# Mutating a minibinder against an MmcQ/YjbR family protein

The target is an MmcQ/YjbR family DNA-binding protein from a Verrucomicrobiota bacterium.

Target sequence: MTTEALVEALRMRRPFKVTTADGRTFEVPHPEFAALTRSGRLLYVMLENDRTEALDVLLITGLEQEAPLPL

Starting binder: SSPPERAAERDIARILRKNGGSLRALRRPMKRVARKYPGVVTPDVTERAVTRVIKSPEEAEMYTAILTNQANLAEDELAEELAAAQ

The predicted pose of the binder on its target:
């Protein structure tokens, strides 16, 4: 996954979902619950109970973010 | 560093000392700091504050990333609020 795509998702105030190469899926209900390191190598995702996952950006294979419905 | 940057750095360090150990507890105080010092809470300011308090390099990298993202989101929200008020 490119760091640019992740940076854009983190700046939008909408939920997004990432999928890793091993098939795991991480739903991020708001971008404030995830963060990219300054190096761009790791994406931290905050889980329940103050736990975090550190995801290798090179192993992120999918990024889903719903477009807003037209009004 | 400028006086506002030093003030923001001190405030962030205080928040970490008071609430360290709970990432969720940092969210609202960090947004308040970012709004108090608009345009000042950069990744460099945040990293300096984090490294004053958190000595593990791996933990410091994580907290810097998380707090920087929270500050960026808070600044974006503030900019939208100001634009809407015009």
């Amino acid at each position: 996954m490119t760091t640019e795509a992740l940076v854009e998702a983190l700046r939008m105030r909408r939920p997004f979902k990432v999928t890793t190469a091993d098939g795991r899926t991480f739903e991020v209900p708001h971008p404030e619950f995830a963060a990219l390191t300054r190096s761009g190598r790791l994406l931290y995702v905050m889980l329940e109970n103050d736990r975090t996952e550190a995801l290798d950006v090179l192993l992120i294979t999918g990024l889903e973010q719903e477009a807003p419905l037209p009004l | 560093s400028s006086p506002p940057e030093r003030a923001a750095e001190r405030d962030i360090a205080r928040i970490l000392r008071k609430n360290g150990g709970s990432l969720r507890a940092l969210r609202r105080p960090m947004k308040r700091v970012a709004r108090k010092y608009p345009g000042v809470v950069t990744p460099d300011v945040t990293e300096r504050a984090v490294t004053r308090v958190i000595k593990s390099p791996e933990e410091a990298e994580m907290y810097t990333a998380i707090l920087t993202n929270q500050a960026n989101l808070a600044e974006d929200e503030l900019a939208e609020e100001l634009a809407a008020a015009q």

Every structure and binding effect described here comes from computer prediction, not from measurement.

## A65N

Q: How does the starting binder respond to A65N?

A: The mutation is predicted to diminish binding. Alanine rests against target T37, and asparagine also reaches target Y44, but binder S22 and R24 lose their hydrogen bonds to the target. The larger side chain may shift how the binder sits. The starting design remains the incumbent.

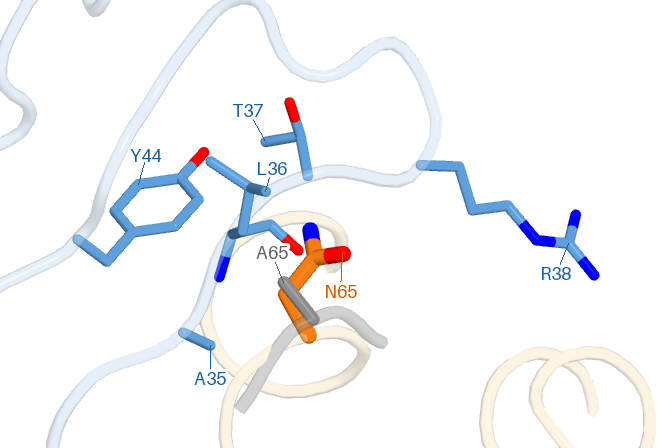
A65N near target A35, L36, T37, R38 and Y44, with the old side chain gray, the new one orange and target residues blue. Dashes in these pictures mark polar contacts in a single prediction; the text follows the consensus of the predictions, so the two can differ.

## T68V

Q: What does T68V do?

A: It is predicted to boost binding, and this candidate becomes the incumbent. Neither residue keeps a lasting contact with the target, so the contacts offer no explanation. Replacing a hydroxyl with a methyl may suit the binder's own fourth helix.

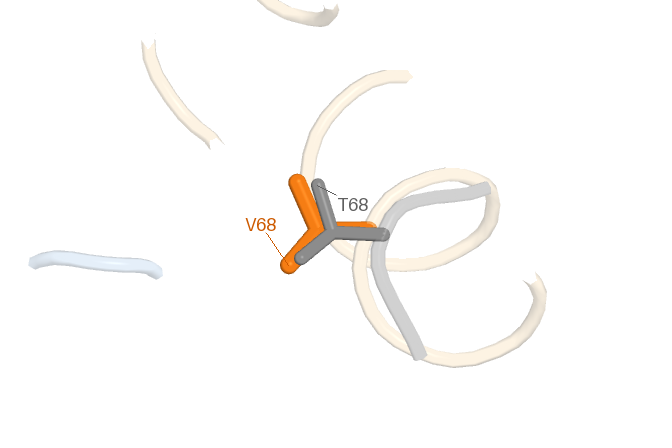
Close-up of T68V.

## L23A and L73E

Q: How do L23A and L73E fare together?

A: Predicted binding is diminished, so the incumbent stays. Binder position 23 still meets target M46. Binder L73 lies against target R13, P31 and E32, whereas glutamate retains only E32. That acidic target residue gains a salt bridge to binder K31 but also has binder E77 close by. Lost packing and charge repulsion are plausible causes, though neither mutation is tested alone.

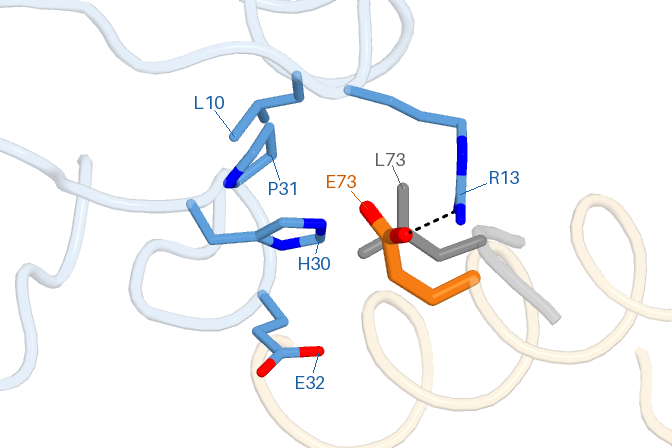
L73E beside target L10, R13, H30, P31 and E32.

## R24F and M62G

Q: What follows from pairing R24F with M62G?

A: The pair is predicted to diminish binding sharply and is dropped. Phenylalanine keeps arginine's contact with target F33 and adds M46, but the backbone hydrogen bond to target D50 disappears. Binder M62 nestles against target Y44 and T52, while glycine only grazes Y44 and tends to destabilize helices. Either mutation could be responsible.

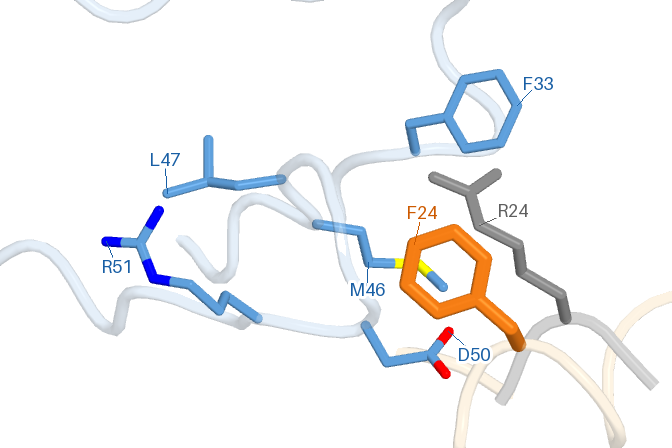
R24F among target F33, M46, L47, D50 and R51.

## E75A

Q: Does E75A make a difference?

A: Predicted binding is essentially unchanged, and the incumbent stands. Neither residue at this fourth-helix position engages the target. A backbone hydrogen bond appears between binder L23 and target D50, without evident benefit.

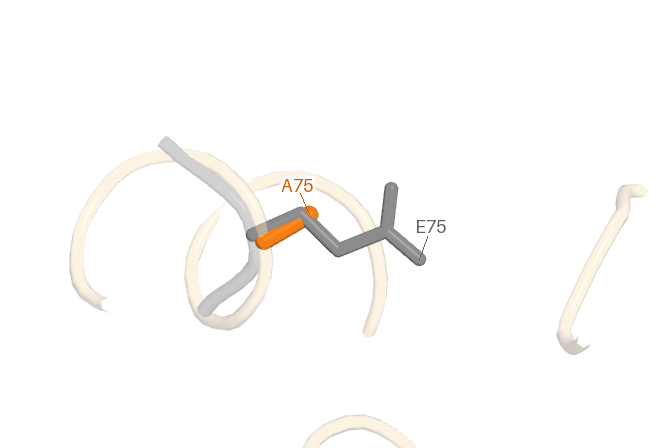
Close-up of E75A.

## R27K

Q: What happens with R27K?

A: Binding is predicted to stay about level, so arginine remains. From the binder's second helix, both side chains lie against target E32 and form a salt bridge with it. Either positive group appears to serve.

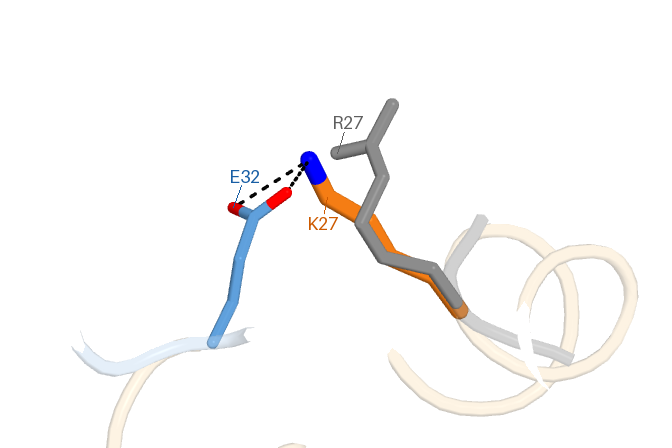
R27K next to target E32.

## D44S and E61P

Q: How does a candidate with D44S and E61P compare?

A: It is predicted to diminish binding greatly and is set aside. Serine loses aspartate's salt bridge to target R38. Proline gives up glutamate's contact with target T37, only brushes target Y44 and may distort the fourth helix. Binder P43 and A65 also lose touch with target R38 and T37, respectively. The two mutations' effects cannot be separated.

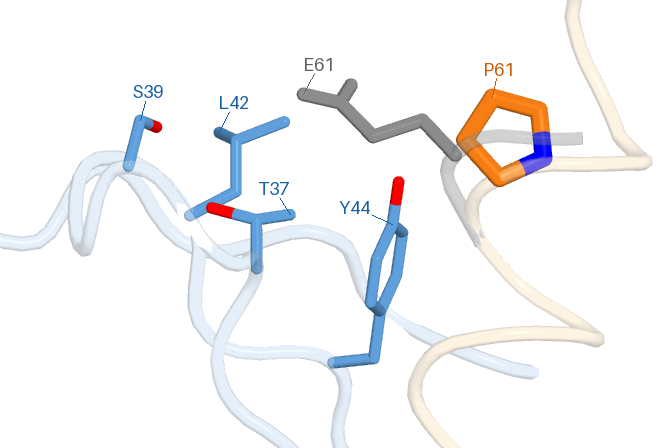
E61P near target T37, S39, L42 and Y44.

## N72M

Q: What is the effect of N72M?

A: The prediction shows little change in binding, and the incumbent holds. Asparagine and methionine both lean on target R11, so a more hydrophobic side chain seems to add nothing here.

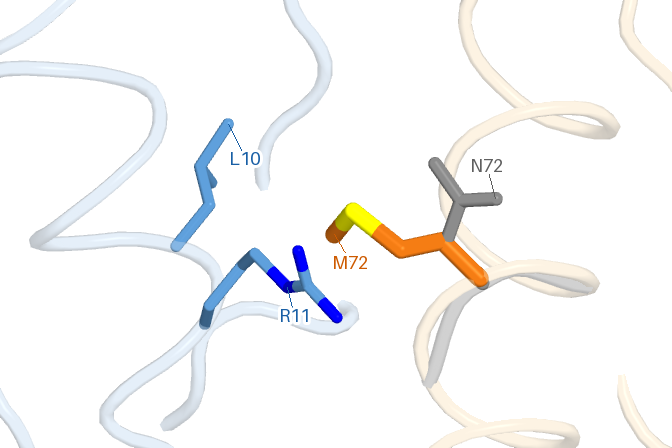
N72M beside target L10 and R11.

## E47L

Q: Where does E47L leave the binder?

A: A large drop in binding is predicted, so glutamate stays. Binder E47, on the third helix, forms a salt bridge with target R38 that uncharged leucine cannot make. Binder P43 and A65 also part from target R38 and T37, suggesting that this charge pair anchors its neighborhood.

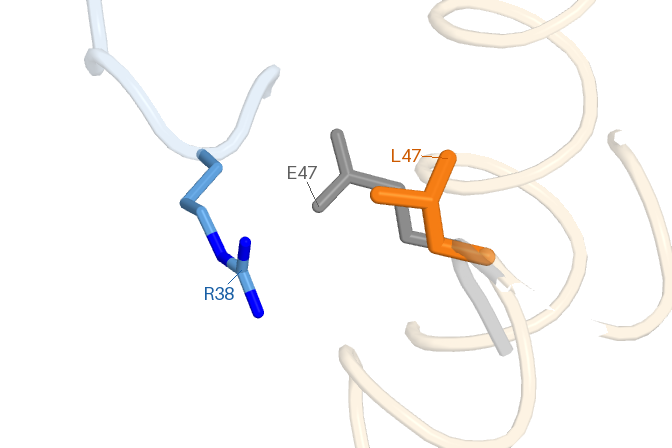
E47L and target R38.

## D44E

Q: What comes of D44E?

A: This mutation is predicted to diminish binding and is not kept. The negative charge survives, yet the salt bridge to target R38 is lost. Glutamate's extra methylene probably puts the carboxylate out of position.

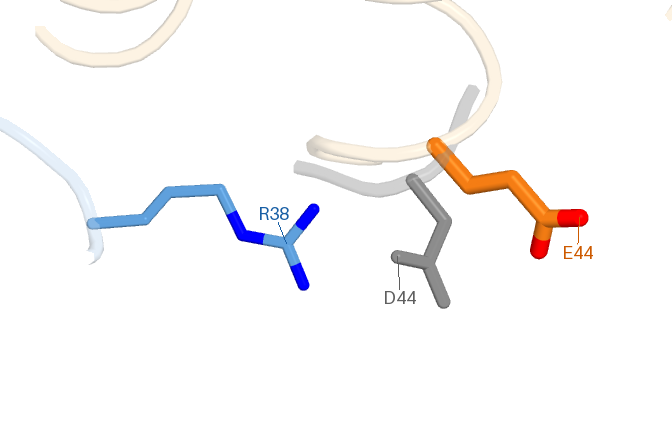
D44E and target R38.

## I66R

Q: How does I66R compare with the incumbent?

A: Modelled binding is diminished, and the incumbent remains. Isoleucine sits against target A35. Arginine instead touches target M46 and hydrogen-bonds to the backbone of target E32, while binder A65 takes up the A35 contact. The new bond may not repay the cost of placing a charge among nonpolar side chains.

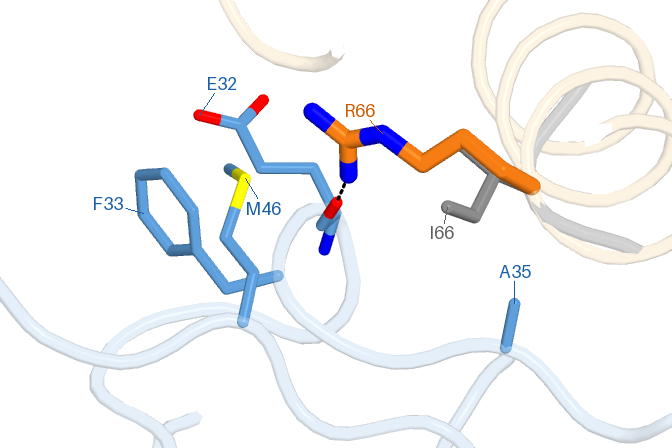
I66R among target E32, F33, A35 and M46.

## D44K and E47A

Q: What results from D44K with E47A?

A: Together they are predicted to diminish binding severely, and both are discarded. Each removes a salt bridge to target R38, and lysine may repel that arginine. Binder P43 also loses R38, and binder N69 no longer rests on target A35. This fits the earlier single mutations at these positions.

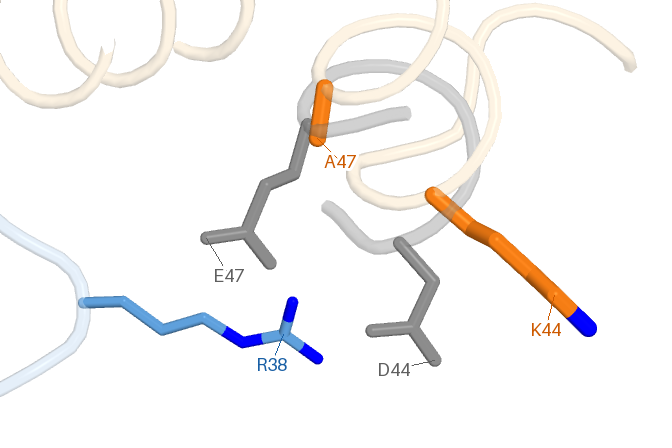
D44K and E47A with target R38.

## E58V and N69H

Q: How do E58V and N69H perform?

A: Predicted binding falls steeply, leaving the incumbent in place. Binder position 58 only skims target Y44 before and after. Histidine preserves asparagine's hydrogen bonds to the backbone of target P31 and A34 and its contact with A35, and adds packing against L10 and P31. These contacts do not explain the loss, which could stem from either mutation.

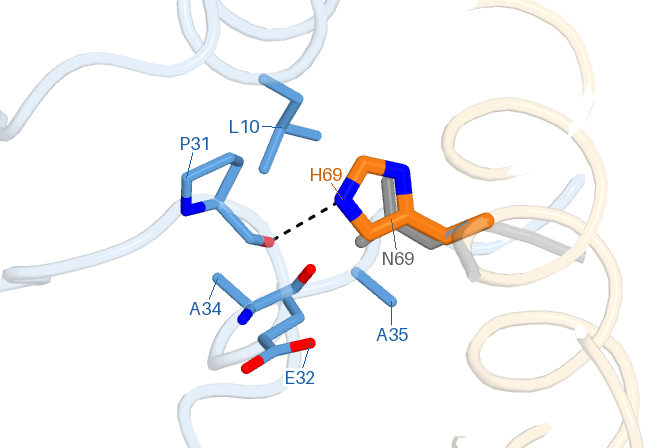
N69H among target L10, P31, E32, A34 and A35.

## N69Q and E80D

Q: What about N69Q combined with E80D?

A: This candidate is predicted to boost binding and becomes the incumbent, carrying V68 along. Glutamine keeps the hydrogen bond to target P31's backbone, trades the one to A34 for one to L10, and lies against L10 and A35. Aspartate preserves glutamate's salt bridge to target R13. Glutamine's longer reach may help, but neither mutation can be credited alone.

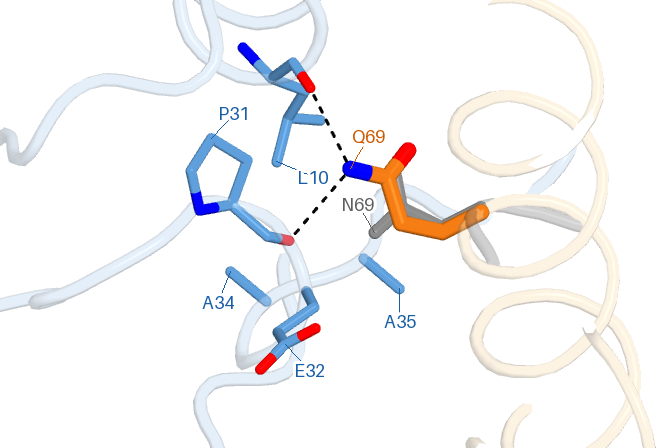
N69Q among target L10, P31, E32, A34 and A35.

## Q70W

Q: What does Q70W bring about?

A: A boost in binding is predicted, and W70 joins the incumbent. Tryptophan retains glutamine's hydrogen bond to the backbone of target E32 and adds packing against target E32 and M46. Binder I66 gains contact with target A35 and M46, and binder R24 forms a salt bridge with target D50. The indole probably suits this site because it combines a hydrogen-bond donor with a broad nonpolar face.

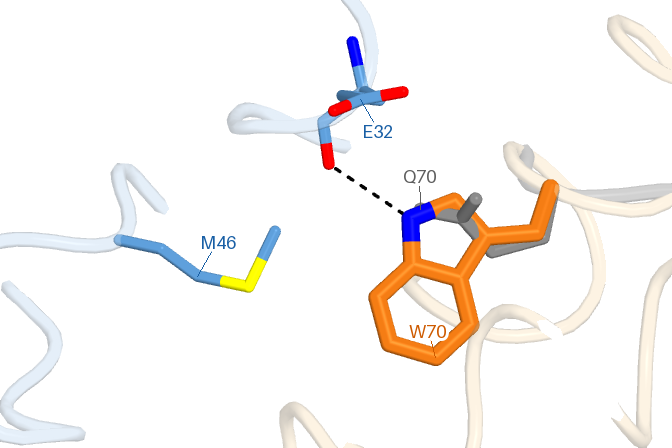
Q70W beside target E32 and M46.

## G21A

Q: Does G21A change anything?

A: Binding is expected to remain much the same, so glycine stays. This binder loop residue loses a glancing contact with target D50, while binder R24 picks up target M46. Position 21 seems peripheral.

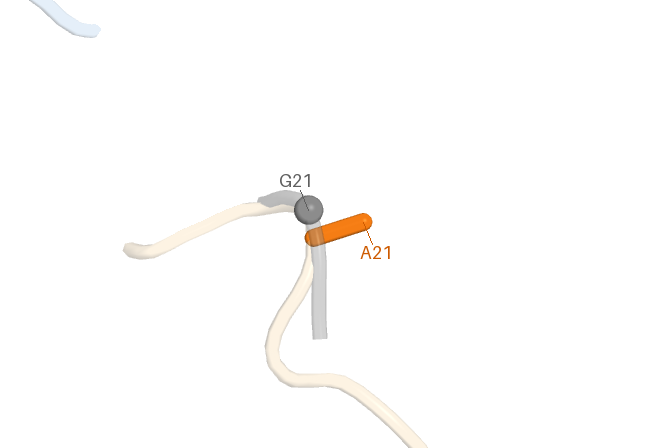
Close-up of G21A.

## S22G and N72H

Q: What is the outcome of S22G with N72H?

A: The pair leaves predicted binding about even and is not adopted. Glycine loses serine's hydrogen bond to target D50, and binder R24 loses its backbone bond to D50 while gaining contact with target M46. Histidine rests on target R11 as asparagine does. The lost bonds may be dispensable, unless other changes compensate.

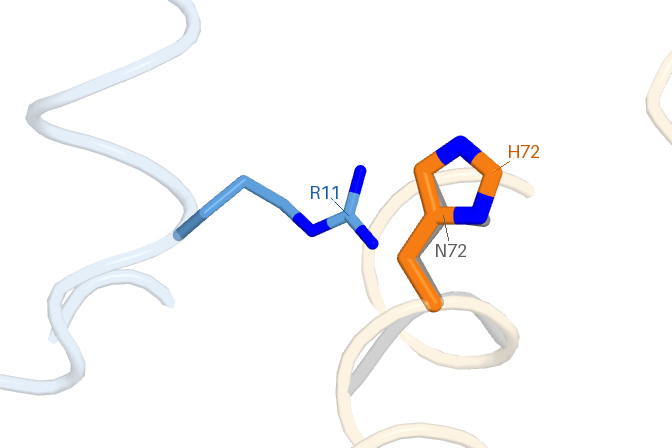
N72H next to target R11.

## M62D and W70F

Q: How does the incumbent respond to M62D and W70F?

A: These mutations are predicted to diminish binding substantially, and neither is retained. Aspartate still touches target Y44 and hydrogen-bonds to it, but loses methionine's contact with target T52. Phenylalanine still covers target E32 and M46 but has no donor for the E32 backbone. Binder R24 also loses its bond to target L47's backbone. A poorly solvated aspartate or the missing donor could each be costly.

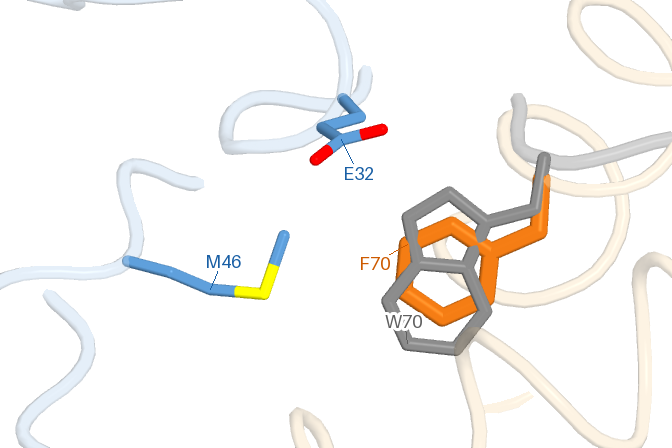
W70F beside target E32 and M46.

## A65L

Q: What happens with A65L?

A: Leucine is predicted to diminish binding markedly, so the incumbent stays. It keeps alanine's contact with target T37 and adds target Y44. However, binder P43 and D44 disengage from target R38, and binder R24 loses its salt bridge to target D50. As with asparagine, extra bulk here seems to displace contacts elsewhere.

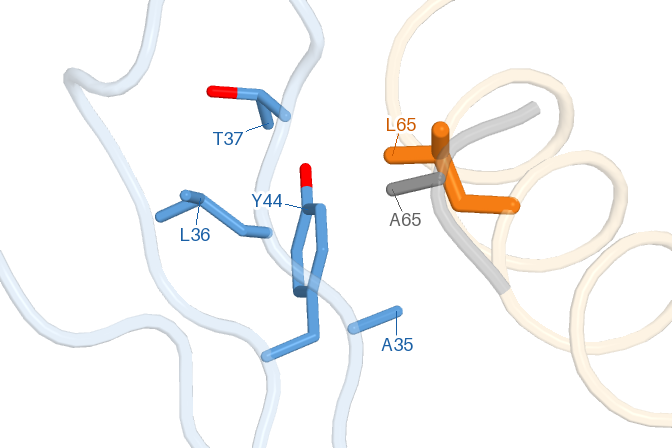
A65L near target A35, L36, T37 and Y44.

## What the predictions favor

The best design overall carries T68V, N69Q, Q70W and E80D. Its modelled interface is confident, and it is predicted to bind far better than the starting binder.

Final binder: SSPPERAAERDIARILRKNGGSLRALRRPMKRVARKYPGVVTPDVTERAVTRVIKSPEEAEMYTAILVQWANLAEDELADELAAAQ

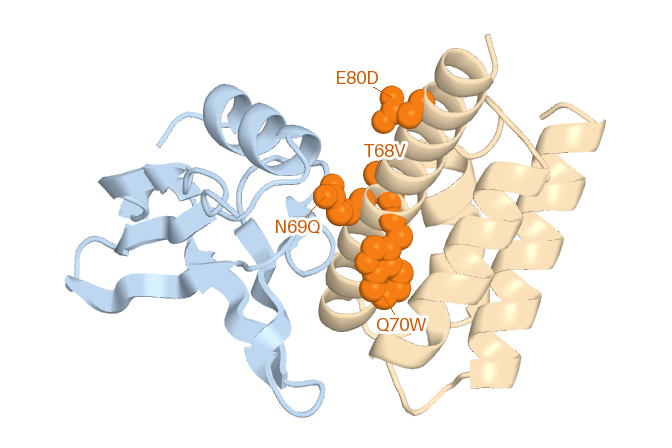
The final complex, with the target pale blue, the binder pale orange and side chains that differ from the start as orange spheres.

The predictions favor two acids facing target R38: aspartate at binder position 44 and glutamate at 47. Other modelled charge pairs join binder R24 to target D50, D76 to target R11 and D80 to target R13. Binder position 27 accepts arginine or lysine opposite target E32.

The fourth helix supplies much of the packing. Favored residues are a small alanine at 65 against target T37, isoleucine at 66 against target A35 and M46, and tryptophan at 70 for both packing and a bond to the target's backbone. Valine at 68 helps without a lasting target contact. Methionine at 62, glutamine at 69 and leucine at 73 are also favored, although that evidence comes only from paired mutations. Binder positions 21, 72 and 75 tolerate the substitutions tried.

The predictions argue against removing or lengthening the acids at target R38, enlarging binder position 65 or putting arginine at 66. More tentatively, they discourage glycine or aspartate at 62, proline at 61 and glutamate at 73, near target E32. Added contacts are a poor guide when they come at the expense of existing ones.